# Editing a nanobody against ComEB deoxycytidylate deaminase

How do you cover a surface that is oily in some places and charged in others? This site on ComEB deoxycytidylate deaminase mixes aromatic and aliphatic side chains with a glutamate-rich helix and a polar loop. A binder has to bury the nonpolar parts without stranding polar groups away from water.

Our binder is a 112-residue nanobody. Every structure and binding effect described here is a computed prediction, and nothing has been measured.

Target sequence: MNWDEYFMQMAELVATKSKDRSTKVGCVIVGPSHEVRTTGYNGFCRGVYDDGVESRHEKPEKYFWVEHAERNAIYNAARNGIALEGCTAYVTMIPCADCTRGLIQSGVKRVFFCHYAGDNEKWSESFERSYEMAKEAGVELKIV

Starting nanobody: EVQLVESGGGLVQAGGSLRLSCVASGITVSKAFLAWYRQPPGNERDWVATIFRKYIQYADSVKGRFTVSRDNAKNTLYLQMNSLEPEDTATYYCWDFQRNIWGQGTLVTVSS

Co-folded model of the target and the binder:
Amino acid sequence: MNWDEYFMQMAELVATKSKDRSTKVGCVIVGPSHEVRTTGYNGFCRGVYDDGVESRHEKPEKYFWVEHAERNAIYNAARNGIALEGCTAYVTMIPCADCTRGLIQSGVKRVFFCHYAGDNEKWSESFERSYEMAKEAGVELKIV
Amino acid sequence: EVQLVESGGGLVQAGGSLRLSCVASGITVSKAFLAWYRQPPGNERDWVATIFRKYIQYADSVKGRFTVSRDNAKNTLYLQMNSLEPEDTATYYCWDFQRNIWGQGTLVTVSS
């Protein structure tokens, strides 16, 4: 098992903690020596009720409540004073433009994602901007 | 509805070349997020190449030997395979990432 497969499987394990009903996403960010620095999965912010609040889990209302795996990983690192400069992010789904901005600003240099079953059609314009801004910022965005 | 139909597979000797085609319907190949995958006999599918708009990426194992291209007038994705090796023997699939649609595959056999 090579390192990319290893960390992507770890990101898939992280995704299992998500309560999202349509798409569970996991993110693992690792340093240059293959040390795991932070993880995140998509879900509600810490302390925000996600049990017994059915409407918050349904589209379109969930878009007000759910934070993305990538952003949760970044903010988890920030809360603990953990640097992400030069790191590699493994995400179980291609990051949208919003999350790609966050990853770039955190100093991550490589963003690897796996192919993912699901409906990605409505996000194609966002994904194109993810590729464009990653390229301009010198951040490698690649399927693994 | 989206359909992807691969063709162009066959038997080729090591060192040879082959061009695979993936004819698409129900999508526009110039705008779609498409990929080539291959499944060697008895193994899992491996990523080969991705094309999305102007962005093209290759697996390390095929860089410099394989080239992805499109013909927008024919709504067709191509995989040009040069310097083929026996390890390239596989069923090759075209894949639409956005809609999670696979073609039926085309078999490539590289003999020594």

Residues are numbered sequentially along each chain, without an antibody numbering scheme. In the starting model, the binder's F33 in CDR1 lies against target F113 and Y131, CDR2 faces the helix around target E128, and CDR3 follows the loop from target H115 to E121. A script chooses the edits and applies them to the best design so far, called the parent sequence.

## Design 1: F52->I

What happens when isoleucine replaces this CDR2 phenylalanine?

Result: The design comes out far behind in the prediction. The binder's F52 rests against target S124, F127, E128 and Y131, whereas the I52 variant cannot be placed reliably. A smaller, branched side chain probably cannot cover the same stretch of helix.

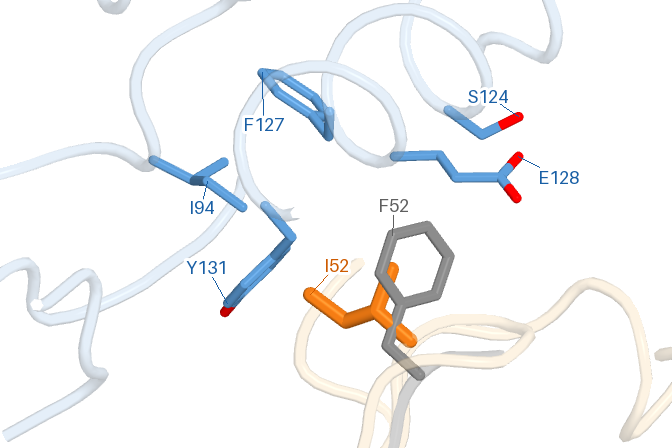
F52->I near target F127, E128 and Y131, with the old side chain gray, the new one orange and target residues blue. Dashes in these pictures mark polar contacts in a single prediction; the discussion ignores those that don't recur across predictions.

## Design 2: F33->D + R99->N

How do aspartate in CDR1 and asparagine in CDR3 fare together?

Result: A large predicted loss. In the parent sequence, F33 touches target F113 and Y131, and R99 forms a salt bridge with target E121. The variant has no dependable binding geometry. Burying a charge among rings and losing an ion pair could both contribute.

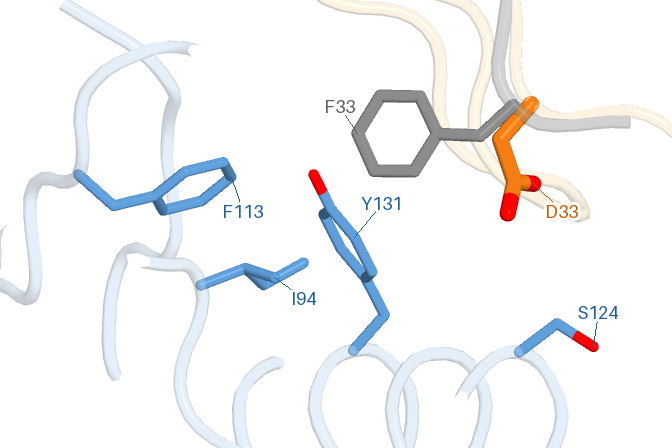
F33->D, overlaid on the parent's pose, beside target F113 and Y131.

## Design 3: F52->W + R53->K

What about a larger ring and a different cation in CDR2?

Result: The pair is inferior by the score. The binder's F52 lies on the target helix and R53 pairs with target E128, but the model is unsure where the variant sits. Conserving aromaticity and charge seems insufficient, though neither edit can be blamed alone.

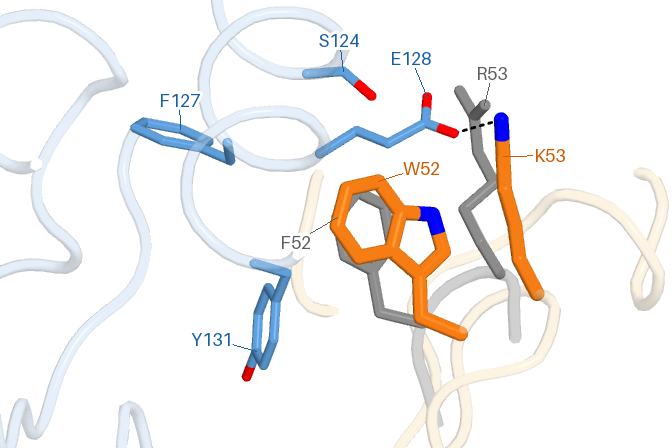
F52->W + R53->K with target S124, F127, E128 and Y131.

## Design 4: F97->Y

What does a hydroxyl on this CDR3 ring do?

Result: The design comes out ahead in the prediction and becomes the parent sequence. The binder's F97 touches target I94 and H115. Y97 keeps those contacts, adds target F113 and I143, and hydrogen-bonds to the backbone of target I94 and C114. Either the broader packing or the new bonds could explain the gain in this setting.

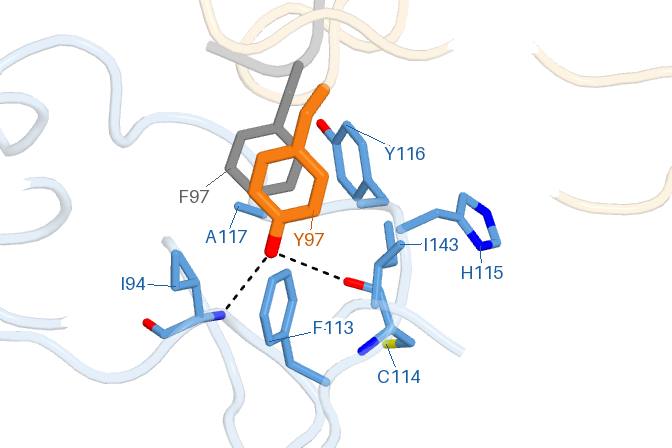
F97->Y among target I94, F113, C114, H115 and I143.

## Design 5: W95->L

How does leucine compare with tryptophan at the start of CDR3?

Result: By the model, this nanobody is far less likely to bind. Its parent's W95 leans on target H115 and I143, and with L95 no convincing complex emerges. The smaller side chain may remove support that the loop, as it stands, relies on.

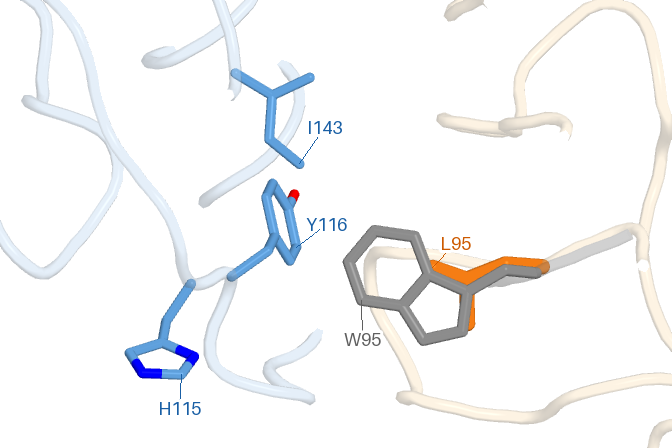
W95->L beside target H115, Y116 and I143.

## Design 6: W95->L + Q98->N

What if that leucine arrives with a shorter amide elsewhere in CDR3?

Result: A predicted gain, and both edits enter the parent sequence. L95 only grazes target H115. The binder's Q98 touches target N120 and hydrogen-bonds to target S124 and the E121 backbone. N98 bonds to target N120 and S124, pairs backbone to backbone with N120, and rests against E121. Binder F33, N100 and W102 also pick up target I94, A117 and H115, respectively.

Since W95->L alone is a large predicted loss, Q98->N makes the difference here, perhaps by reseating the loop. Its effect without L95 is untested.

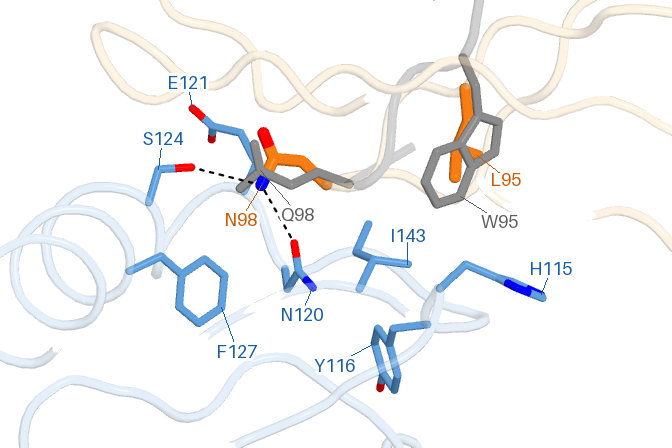
W95->L + Q98->N with target H115, N120, E121 and S124.

## Design 7: F52->N + Y97->R

What follows when two binder rings become an amide and a cation?

Result: The design is far inferior by the score. The parent's F52 covers the target helix, while Y97 nestles among target I94, F113, H115, Y116 and I143. The variant finds no trustworthy placement, plausibly because polar replacements suit these largely nonpolar surroundings poorly.

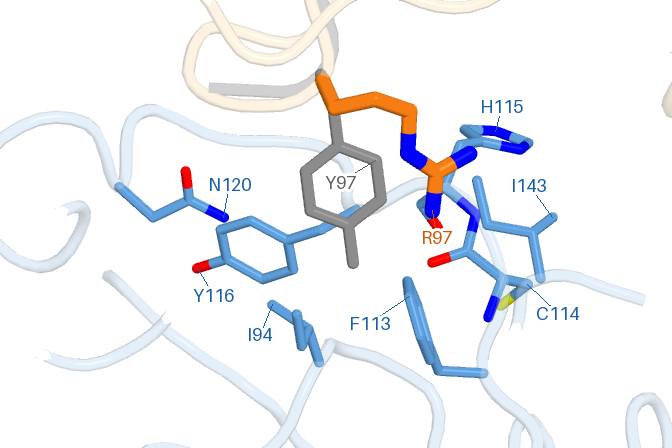
Y97->R, overlaid on the parent's pose, near target I94, F113 and H115.

## Design 8: F33->Y + F52->H

How does the site respond to more polar rings in CDR1 and CDR2?

Result: This pair falls far behind in the prediction. The binder's F33 and F52 both contact target Y131, with F33 also reaching target I94 and F113. The variant's position is uncertain. Burying a hydroxyl or an imidazole without a partner may be costly, but their effects cannot be separated.

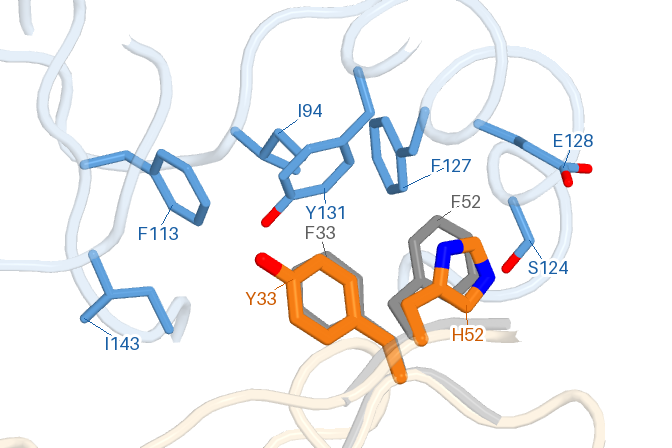
F33->Y + F52->H, overlaid on the parent's pose, near target F113, F127 and Y131.

## Design 9: N98->S

What changes with a smaller hydrogen-bonding group in CDR3?

Result: The predicted loss is large. S98 touches target Y116 and lacks N98's hydrogen bonds to target N120 and S124. The nanobody shifts: its F33 and Y97 leave target I94, and its R53 gains a salt bridge to target E121. Serine may be too short to hold the loop in register.

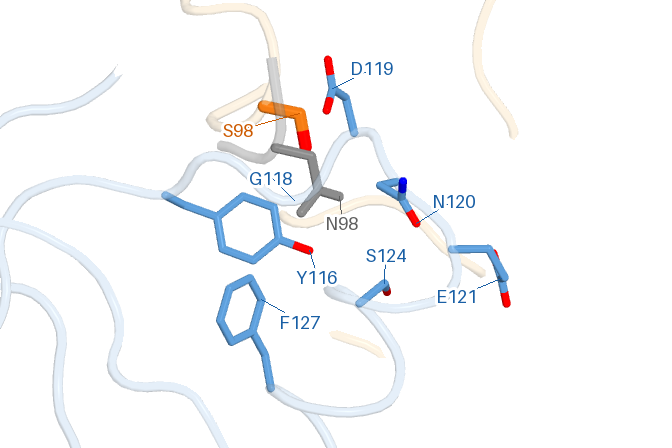
N98->S with target Y116, N120, E121 and S124.

## Design 10: Y55->M

How does methionine compare with this CDR2 tyrosine?

Result: Binding becomes much less likely, by the model. The binder's Y55 lies against target Y131 and E132, while M55 meets target F127 and Y131. Binder F33 and F52 both lose Y131, and R53 loses its salt bridge to target E125. The tyrosine may therefore help seat its neighbors on the helix.

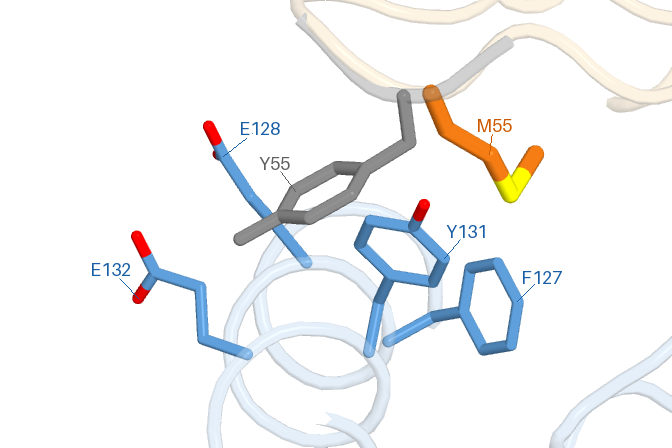
Y55->M beside target F127, Y131 and E132.

## Design 11: R53->S

What is the effect of a small, neutral residue at this CDR2 position?

Result: The prediction is about level, and the parent sequence keeps R53. That arginine forms salt bridges with target E125 and E128, whereas S53 touches and hydrogen-bonds to E128. Ion pairs compete with water, which may be why a neutral hydrogen bond serves about as well.

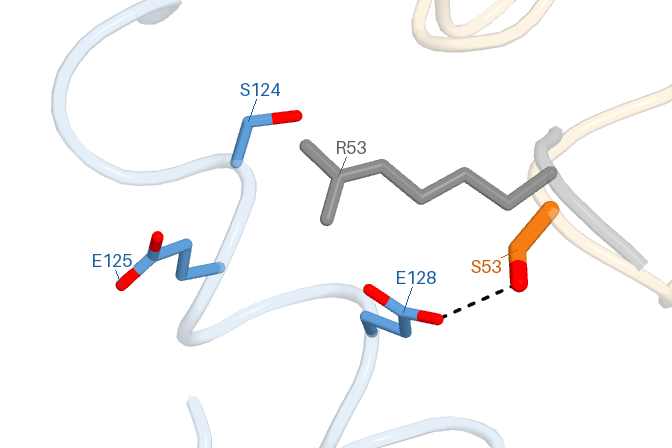
R53->S with target S124, E125 and E128.

## Design 12: Y55->T + Y97->F

What comes of threonine in CDR2 combined with phenylalanine in CDR3?

Result: The combination lands far behind in the prediction. It removes the binder ring beside target Y131 and E132, along with the hydroxyl near the backbone of target I94 and C114. No reliable complex is modelled, and this design alone cannot apportion the loss.

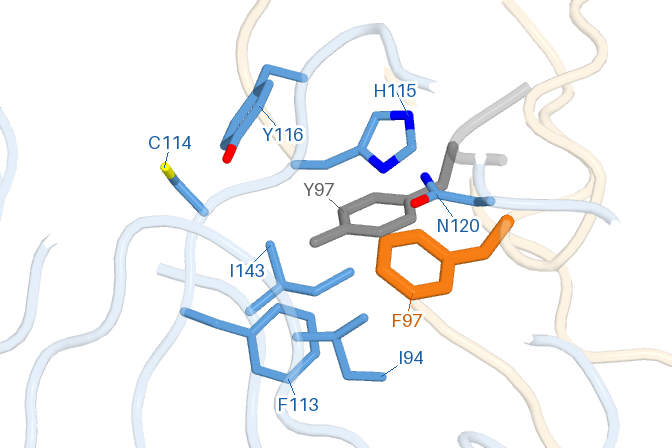
Y97->F near target I94, F113, C114 and H115.

## Design 13: Y55->L

How does a branched hydrocarbon fare at binder position 55?

Result: It is far inferior by the score. The model cannot settle on a placement, so no clear contacts replace those of Y55 with target Y131 and E132. Together with methionine, leucine suggests that hydrophobicity alone is insufficient here.

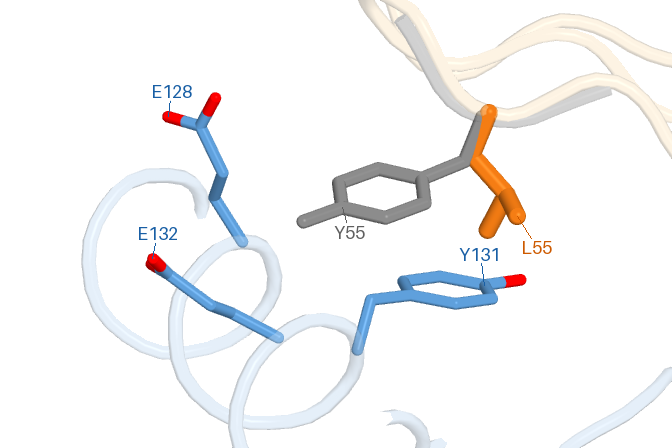
Y55->L, overlaid on the parent's pose, beside target E128, Y131 and E132.

## Design 14: F33->R

What does arginine do in place of the CDR1 ring?

Result: It brings a large predicted loss. The binder's F33 sits among target I94, F113 and Y131, and the R33 variant has no well-defined docking. Although the wider site is acidic, this patch probably offers a buried cation little compensation for shedding water.

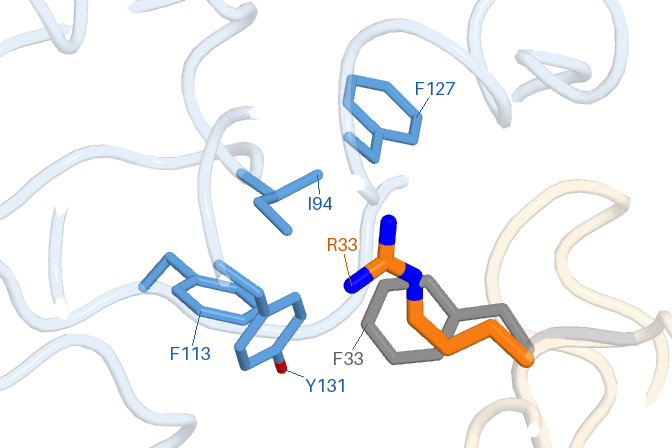
F33->R, overlaid on the parent's pose, among target I94, F113 and Y131.

## Design 15: T50->W + R99->H

What happens with new rings in CDR2 and CDR3?

Result: The model finds this design far less likely to bind. The parent's T50 just brushes target Y131 and I143, and its R99 lies against target E121. The variant's arrangement is unresolved. Tryptophan may overfill the space, or histidine may suit E121 less well.

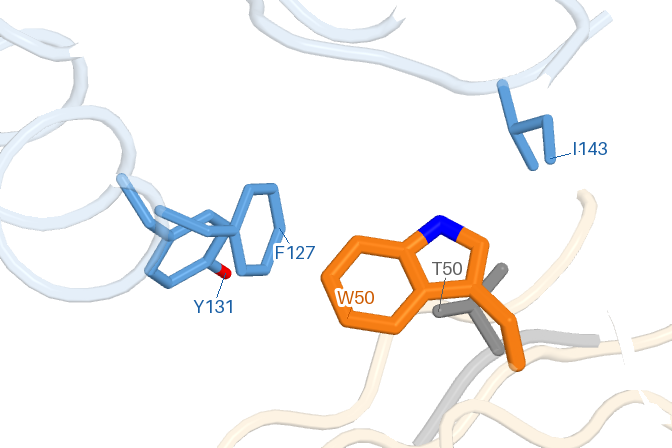
T50->W near target F127, Y131 and I143.

## Design 16: Y97->Q

How does glutamine compare with the CDR3 tyrosine?

Result: It comes out far behind in the prediction. Glutamine can form hydrogen bonds, but it lacks the ring that binder Y97 sets against target F113, H115 and I143, and no credible pose appears. As with arginine, the missing ring is a plausible cause.

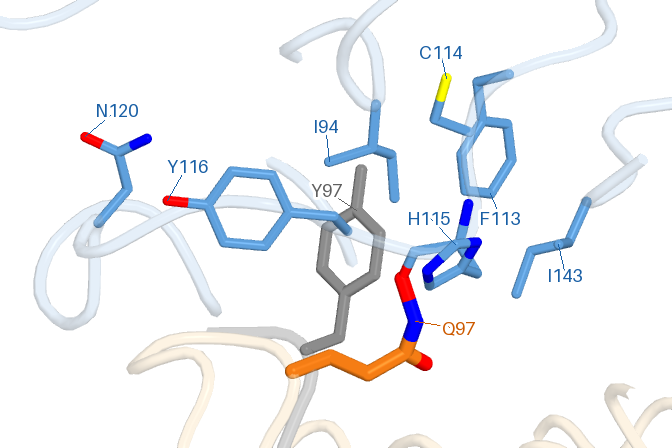
Y97->Q among target I94, F113, H115 and I143.

## Design 17: Y97->F

What does removing that tyrosine's hydroxyl do on its own?

Result: The design is superior by the score and becomes the parent sequence. F97 gives up the bonds to the backbone of target I94 and C114, keeps target F113, H115 and I143, and hydrogen-bonds through its own backbone to H115. Binder Q57 trades a bond to target Y131 for one to the I143 backbone, and L95 settles against target H115. Meanwhile, binder N98 loses hydrogen bonds to target N120 and S124, and binder D96 nears the like-charged target E121.

These mixed changes do not fully explain the gain. The reversal of design 4 suggests that the hydroxyl's value depends on the surrounding loop, which now carries L95 and N98. It also points to Y55->T as the likely problem in design 12.

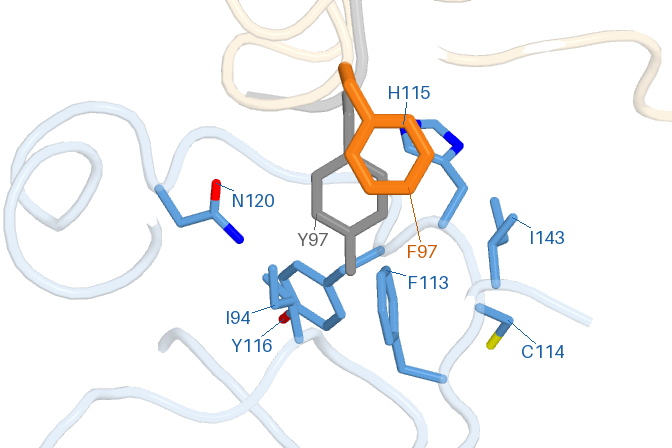
Y97->F with target I94, F113, C114, H115 and I143.

## The overall best: W95->L + Q98->N

Design 17 is the best of the run, far ahead of the start in the prediction and with a confidently modelled interface. Because position 97 returns to phenylalanine, only two edits remain.

Final nanobody: EVQLVESGGGLVQAGGSLRLSCVASGITVSKAFLAWYRQPPGNERDWVATIFRKYIQYADSVKGRFTVSRDNAKNTLYLQMNSLEPEDTATYYCLDFNRNIWGQGTLVTVSS

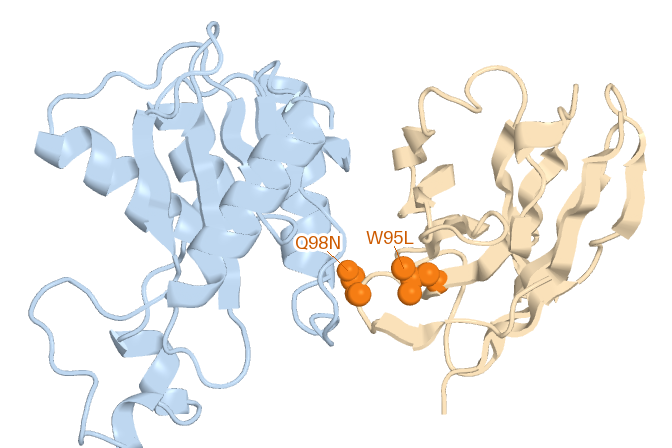
The final complex, with the target pale blue, the binder pale orange and the side chains from W95->L + Q98->N as orange spheres.

## What this target wants from a binder

The predictions favor an aromatic core. Binder F33, F52 and Y55 gather around target Y131, while the ring at binder position 97 meets target F113, H115 and I143. Phenylalanine is preferred there alongside L95 and N98, and tyrosine in the original loop.

At the polar edge, the model favors binder N98 against target N120 and E121, paired with L95 beside target H115. Binder position 53 is more forgiving, with arginine and serine about equal next to target E128.

The predictions argue against putting charge into the aromatic core, swapping its rings for aliphatic or polar side chains, shrinking N98 to serine, or introducing L95 while Q98 remains. They favor judging CDR3 edits together, since the same substitution can fare differently when its neighbors change.